# Minibinder design review: Peptidase A2 domain-containing protein

The target is a Peptidase A2 domain-containing protein, with this sequence: MTFKIQIKDNLPFVQMKVQYKDKEKMLKNVLVDTGSASSILKGELVREIGIKPEPEDILGSVRGVGGSEFVYIKRVDLLSIGDIIVDDFKIDVGEMDYGFDIDAIIGMDFLQKTGAIIDLHNCSISR

The starting minibinder has this sequence: DIERTMAMLEKMENEFLKLAEAGDKKGAKSVLRFMEDVVEDIDDPDFKKMAEEMLEELKEYAKNQ

A model of the two together, with the target as the first chain:
């Protein structure tokens, strides 16, 4: 199946579902970014489904949009863009206060694991 | 568990100080915001108050940088 990429300010955005334990949330402004090694979710948004820093979490710093950023690492039960799905997947959680509307970045870790095909001419993503 | 949560907060404090000393004001403030999440979830009222006081001291330190 193919799913639509929305171009906003010349950048490719999708919608993505995240599931954590018994809760889920639809993230509406998810940047597809092959220049990011990791996938990052906005802490403010995922806190609504119980994702928050805990003593066991690994802390880190990642390079992404706007430079280095403090993150903590979580495993979520599911990430999906339509039928493009990963289970039990590591993500970074960052503040993501970049001055524009963004809920998450999907990076190379997700794209390579799922075998996603990005068609920027037709503004679509598939597997 | 208070001891594990204290260890997490101490680890985040060390990261805050490292970023602040390197001049990374945005990164340092980002650490503080996540520390607020940790402190908000503390159940023990005495520990929570101590953690809130620690957090306020770090915020004041950041203002003077």

Every structure and binding verdict here comes from computation, not from experiment.

## Trial 1: M to F at position 8

The predicted verdict on M to F at position 8 is strongly stabilizing for binding. In the binder's first helix, both side chains lie against target P53, E54, P55 and L59. Since the partners are unchanged, the gain may come from a bulky, less flexible side chain fitting this largely nonpolar patch better. Elsewhere, binder L19 takes up a contact with target F70 as binder M12 loses one. This design becomes the reference, the best so far and the basis for the next replacement.

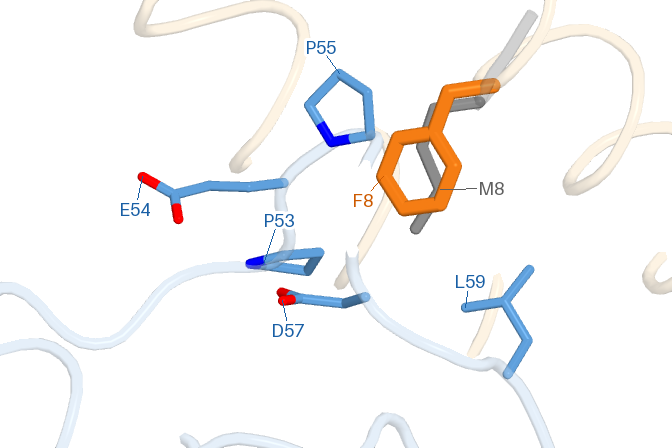
M to F at position 8 is shown near target P53, E54, P55 and L59, with the old side chain gray, the new one orange and target residues blue. The close-ups each come from a single predicted structure, whose polar contacts are dashed; the discussion ignores those that don't recur across predictions.

## Trial 2: F to L at position 8

With F to L at position 8, predicted binding stays about where it was. Leucine keeps target P53, E54 and P55 but no longer reaches L59, while binder K11 gains hydrogen bonds to the target backbone at P55 and D57. These changes may offset each other, and the patch does not seem to require an aromatic ring. The reference keeps F8.

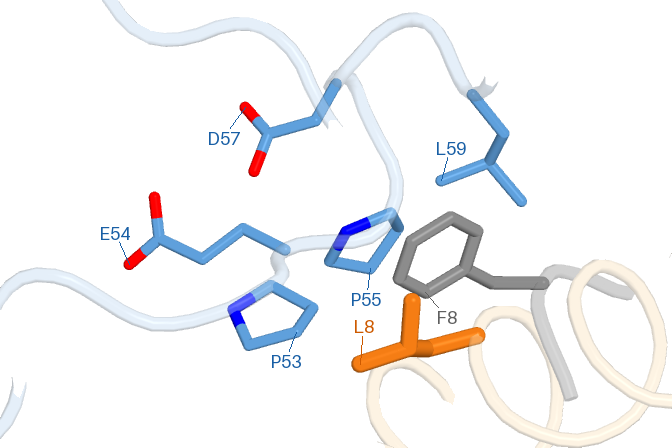
F to L at position 8 is shown near target P53, E54, P55 and L59.

## Trial 3: V to L at position 38

The variant with V to L at position 38 is predicted to bind far less avidly than the reference. Valine, in the binder's second helix, rests against target P53, whereas leucine only grazes P53, E54 and P55. Binder L19 also loses target F70. A longer side chain giving poorer contact suggests that it does not fit the available space, so V38 stays.

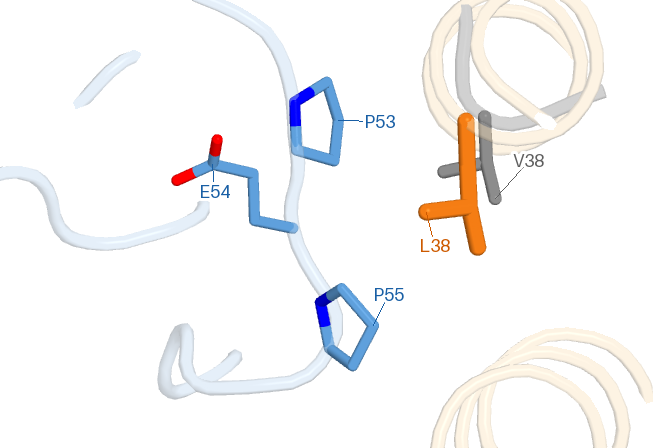
V to L at position 38 is shown beside target P53, E54 and P55.

## Trial 4: L to Y at position 19

L to Y at position 19 is computed to be stabilizing for binding. Leucine, in the first helix, touches target F70, and tyrosine keeps that contact while adding a hydrogen bond to the F70 backbone. Binder M12 also settles against target P53, L59 and F70. Tyrosine plausibly suits this target strand because it offers both a ring for packing and a hydroxyl for the backbone. The design with F8 and Y19 becomes the reference.

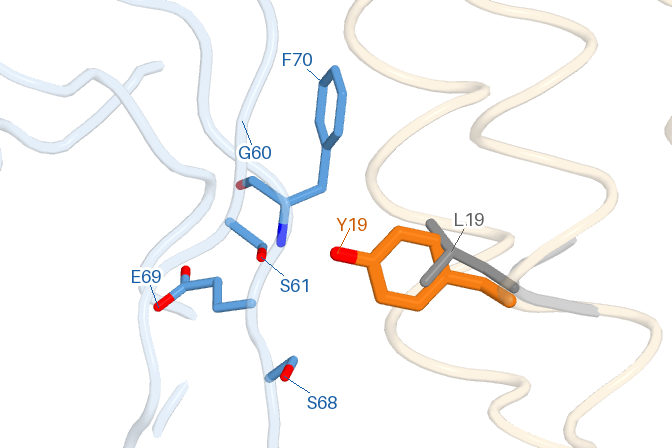
L to Y at position 19 is shown near target S61, S68, E69 and F70.

## Trial 5: F to V at position 34

When it comes to F to V at position 34, modelled binding gets much worse. From the second helix, phenylalanine spans target G43, P53, F70, Y72, V93, G94 and E95. Valine retains only P53, F70 and Y72, and binder Y19 trades its backbone hydrogen bond for one to target S61. The small side chain probably leaves much of this site unfilled, and F34 is kept.

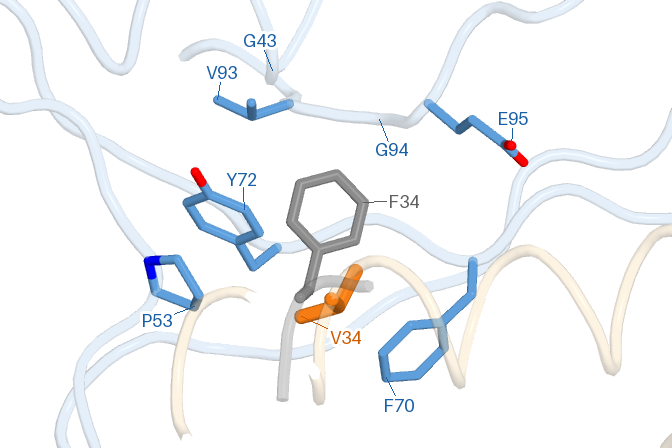
F to V at position 34 is shown among target G43, P53, F70, Y72, V93, G94 and E95.

## Trial 6: V to Y at position 31

The variant with V to Y at position 31 is expected to bind much more weakly than the reference. Valine sits against target F70 from the second helix, but tyrosine merely brushes L59, G60 and F70. Binder M12 loses target P53, L59 and F70, which suggests that the larger side chain disturbs neighboring packing. New salt bridges from binder K26 and K29 to target E69 and E95, respectively, do not compensate. V31 stays.

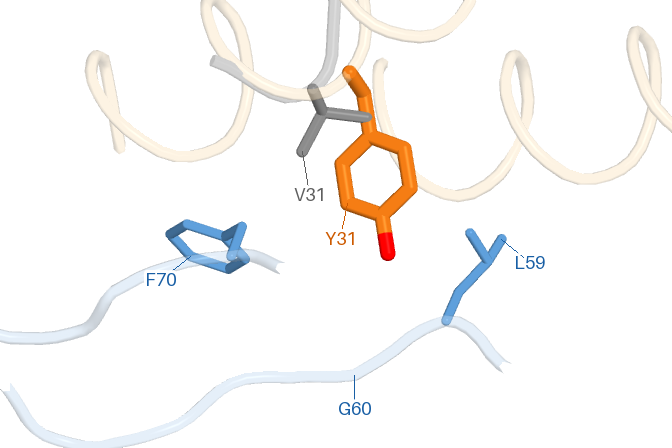
V to Y at position 31 is shown beside target L59, G60 and F70.

## Trial 7: S to K at position 30

The prediction for S to K at position 30 is destabilizing for binding. Both residues touch target E95 from the second helix, but lysine forms no salt bridge with it despite the opposite charge. Binder F34 also loses target G43. The longer chain may unsettle its surroundings without any electrostatic return, though the contacts offer little evidence. The reference keeps S30.

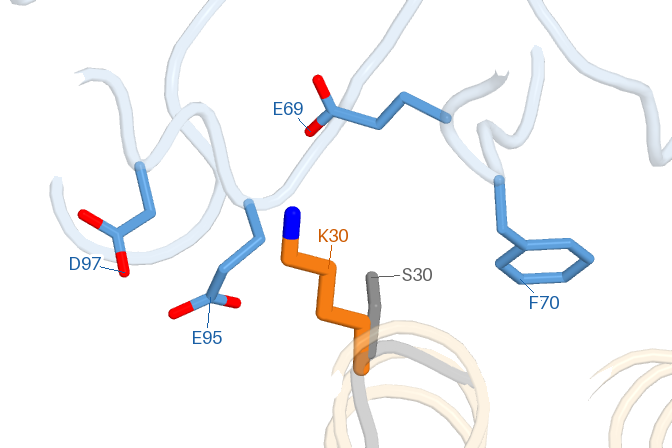
S to K at position 30 is shown near target E69, F70, E95 and D97.

## Trial 8: K to R at position 29

After K to R at position 29, computed binding is essentially unchanged. Neither side chain makes lasting contact with the target from this spot in the second helix. The replacement also preserves the positive charge, so it presumably alters little at the interface. K29 is retained.

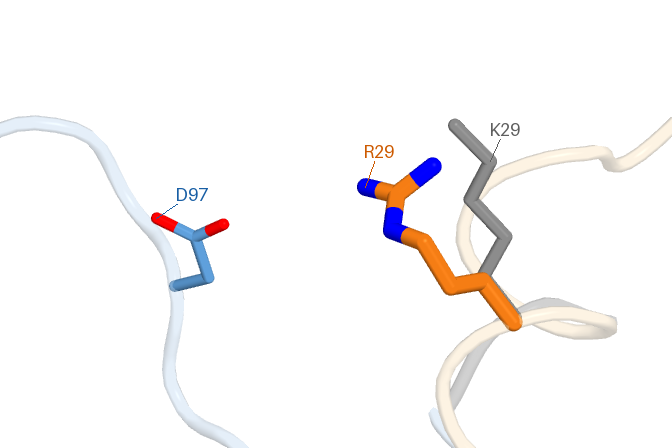
K to R at position 29 is shown with target D97.

## Trial 9: E to D at position 15

The variant with E to D at position 15 is predicted to bind less avidly than the reference. Both acids touch target F70 from the first helix, but with aspartate, binder Y19 loses its backbone hydrogen bond and binder M12 loses target P53 and L59. Aspartate is shorter and less favorable in helices, which may disturb the placement of these neighbors. E15 stays.

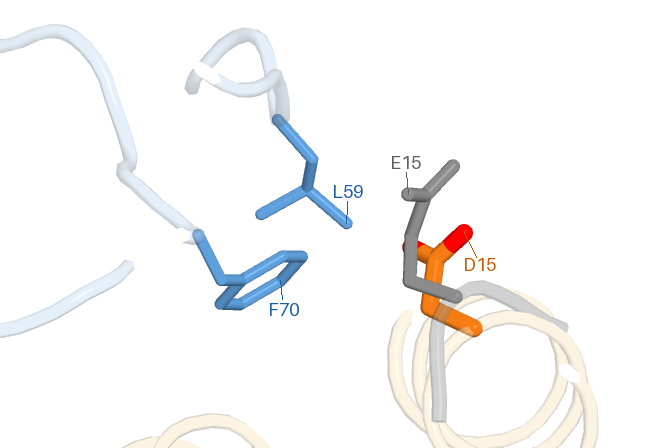
E to D at position 15 is shown beside target L59 and F70.

## Trial 10: F to N at position 34

F to N at position 34 comes out as destabilizing for predicted binding. Asparagine keeps target P53, F70 and Y72 but gives up G43, V93, G94 and E95, and the salt bridge between binder E40 and target K52 disappears. Lost coverage is again the likely cause. The contacts do not explain why this polar residue costs less than valine. F34 remains.

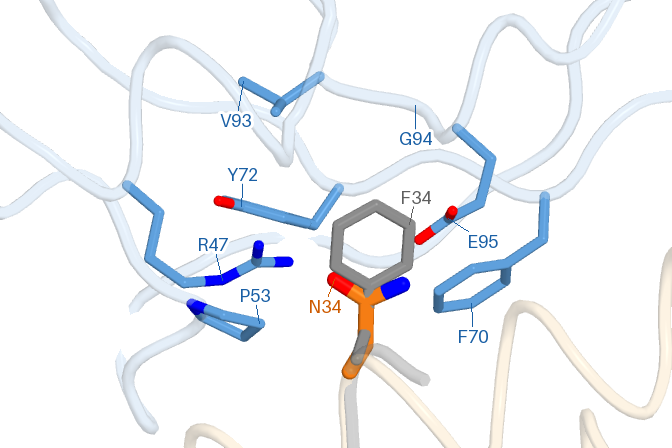
F to N at position 34 is shown among target P53, F70, Y72, V93, G94 and E95.

## Trial 11: F to T at position 34

With F to T at position 34, expected binding falls sharply. Threonine, close to valine in shape, likewise reaches only target P53, F70 and Y72. Binder Y19 loses its hydrogen bond to the target backbone, and binder S30 loses target E95. A hydroxyl apparently cannot make up for the missing ring, so the reference is unchanged.

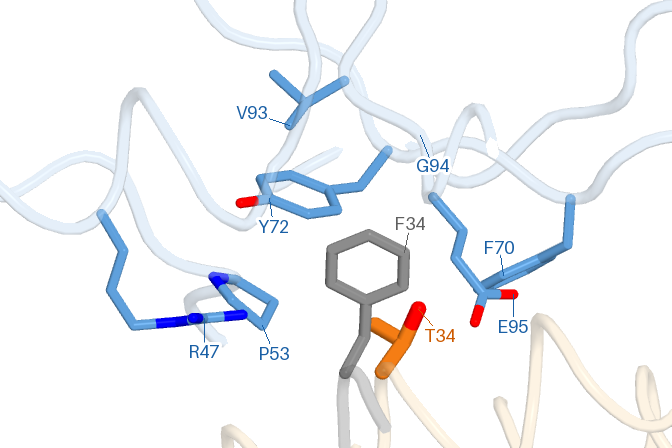
F to T at position 34 is shown among target P53, F70, Y72, V93, G94 and E95.

## Trial 12: F to Y at position 8

The variant with F to Y at position 8 is predicted to bind about as well as the reference. Tyrosine keeps target P53, E54, P55 and L59, extends to D57, and hydrogen bonds to the backbone at E54 and D57. Meanwhile, binder M12 loses target P53, and binder F34 loses target G43 and E95. These losses, or the cost of taking polar groups out of water, may cancel the new bonds. F8 stays.

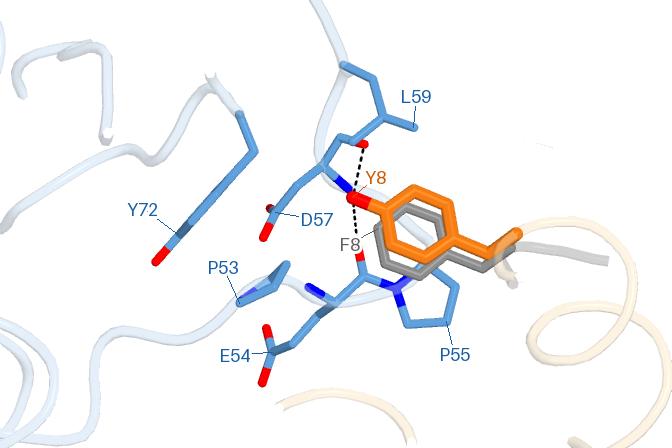
F to Y at position 8 is shown near target P53, E54, P55, D57 and L59.

## Trial 13: F to I at position 34

The computed verdict on F to I at position 34 is strongly destabilizing for binding. Isoleucine holds target P53, F70 and Y72 and adds V71, but misses G43, V93, G94 and E95. Binder M12 and Y19 lose interactions too. Hydrophobicity alone seems insufficient here without the reach of the ring, and F34 is kept.

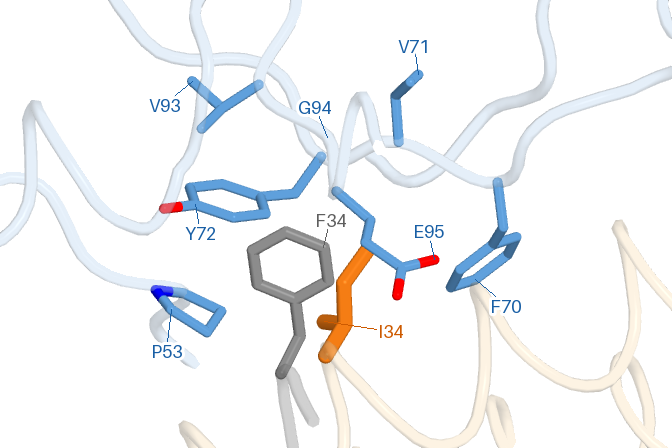
F to I at position 34 is shown among target P53, F70, V71, Y72, V93, G94 and E95.

## Trial 14: V to Y at position 38

For V to Y at position 38, modelled binding gets far worse. Tyrosine touches target P53, as valine does, and finds no new partner, while binder M12 loses target P53 and F70. A new salt bridge between binder R33 and target E95 does not rescue the design. Together with the leucine result, this suggests that extra bulk here disrupts the fit. V38 stays.

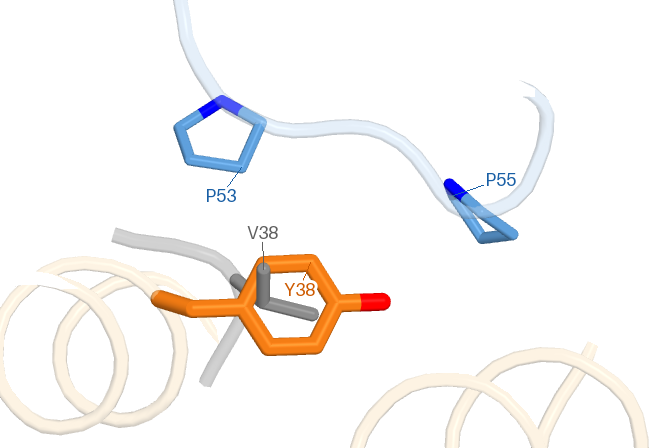
V to Y at position 38 is shown beside target P53 and P55.

## Trial 15: F to M at position 34

The variant with F to M at position 34 is expected to bind far less avidly than the reference. Methionine contacts target P53, F70, V71 and Y72 but, despite its length, loses G43, V93, G94 and E95. Binder Y19 and K26 also lose their hydrogen bonds to the target backbone. A flexible chain seems unable to stand in for a broad, flat ring, so F34 remains.

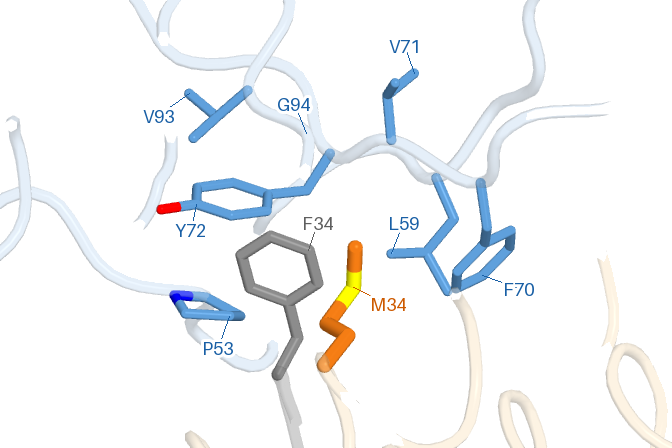
F to M at position 34 is shown among target P53, F70, V71, Y72, V93 and G94.

## Trial 16: V to L at position 31

V to L at position 31 is predicted to be strongly destabilizing for binding. Leucine preserves valine's contact with target F70, but binder M12 loses that residue, and binder F34 loses target G43 and V93. As with tyrosine here, the larger side chain probably displaces its neighbors. The reference keeps V31.

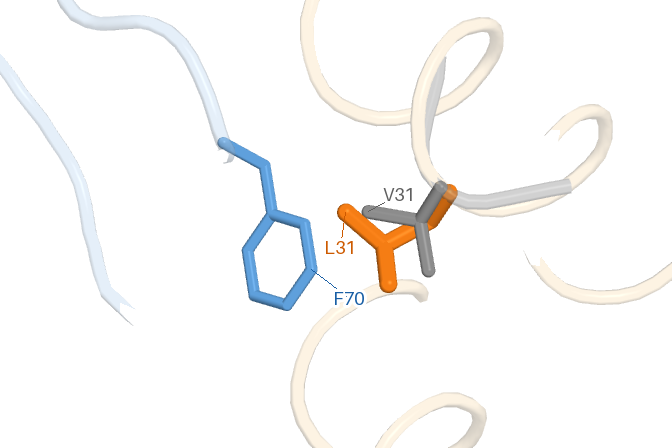
V to L at position 31 is shown beside target F70.

## Trial 17: F to G at position 8

When it comes to F to G at position 8, computed binding drops steeply. Glycine gives up target P53, E54 and L59 and only skims P55. Binder M12 loses target P53 and F70, and binder Y19 loses its backbone hydrogen bond. Removing the side chain probably leaves the patch uncovered and may also loosen the first helix. F8 stays.

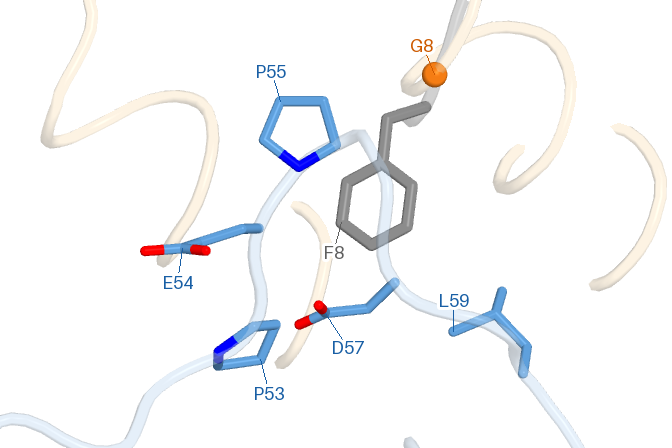
F to G at position 8 is shown near target P53, E54, P55 and L59.

## Trial 18: D to S at position 24

The variant with D to S at position 24 is predicted to bind about as avidly as the reference. Aspartate, in a binder loop, has only a glancing contact with target S68, and serine makes no consistent contact. So marginal an interaction probably contributes little, and D24 is retained.

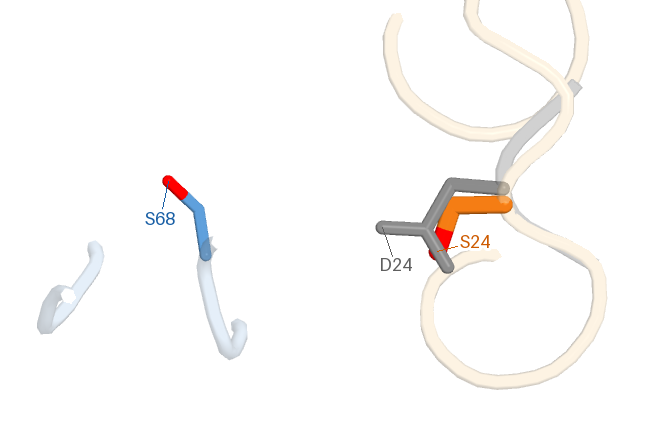
D to S at position 24 is shown with target S68.

## The final design

The best design overall is the one from trial 4, carrying M to F at position 8 and L to Y at position 19. It is predicted to bind far better than the starting design, and its interface is modelled with confidence.

Its sequence is: DIERTMAFLEKMENEFLKYAEAGDKKGAKSVLRFMEDVVEDIDDPDFKKMAEEMLEELKEYAKNQ

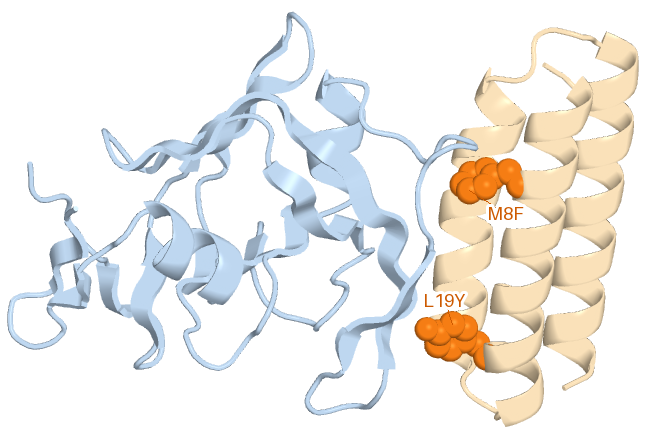
The whole final complex is shown with the target pale blue, the binder pale orange and the side chains that differ from the start as orange spheres.

## What this target wants from a binder

The predictions favor close, largely nonpolar packing around target P53 and F70. At binder position 34 they favor phenylalanine, the only residue tried that spans from those residues to target G43, V93, G94 and E95. At position 8 they favor a bulky side chain against the target loop from P53 to P55, where phenylalanine, leucine and tyrosine perform similarly, methionine trails and glycine fares poorly. At position 19 they favor tyrosine, which both touches target F70 and hydrogen bonds to its backbone.

Around these anchors, the predictions favor compact valines at binder positions 31 and 38, glutamate over aspartate at 15, and serine over lysine at 30. Binder M12 often loses contacts in the poorer variants, but it is never replaced, so its importance is only inferred. Also untested are the salt bridges from binder R4 to target E56, binder D37 to target R47, and binder E40 and D41 to target K52. Binder positions 24 and 29 tolerate the modest replacements tried.

The predictions argue against removing the ring at binder position 34, stripping the side chain from 8, or enlarging 31 or 38. They also give little reason to trade central packing for extra hydrogen bonds or salt bridges at the edges.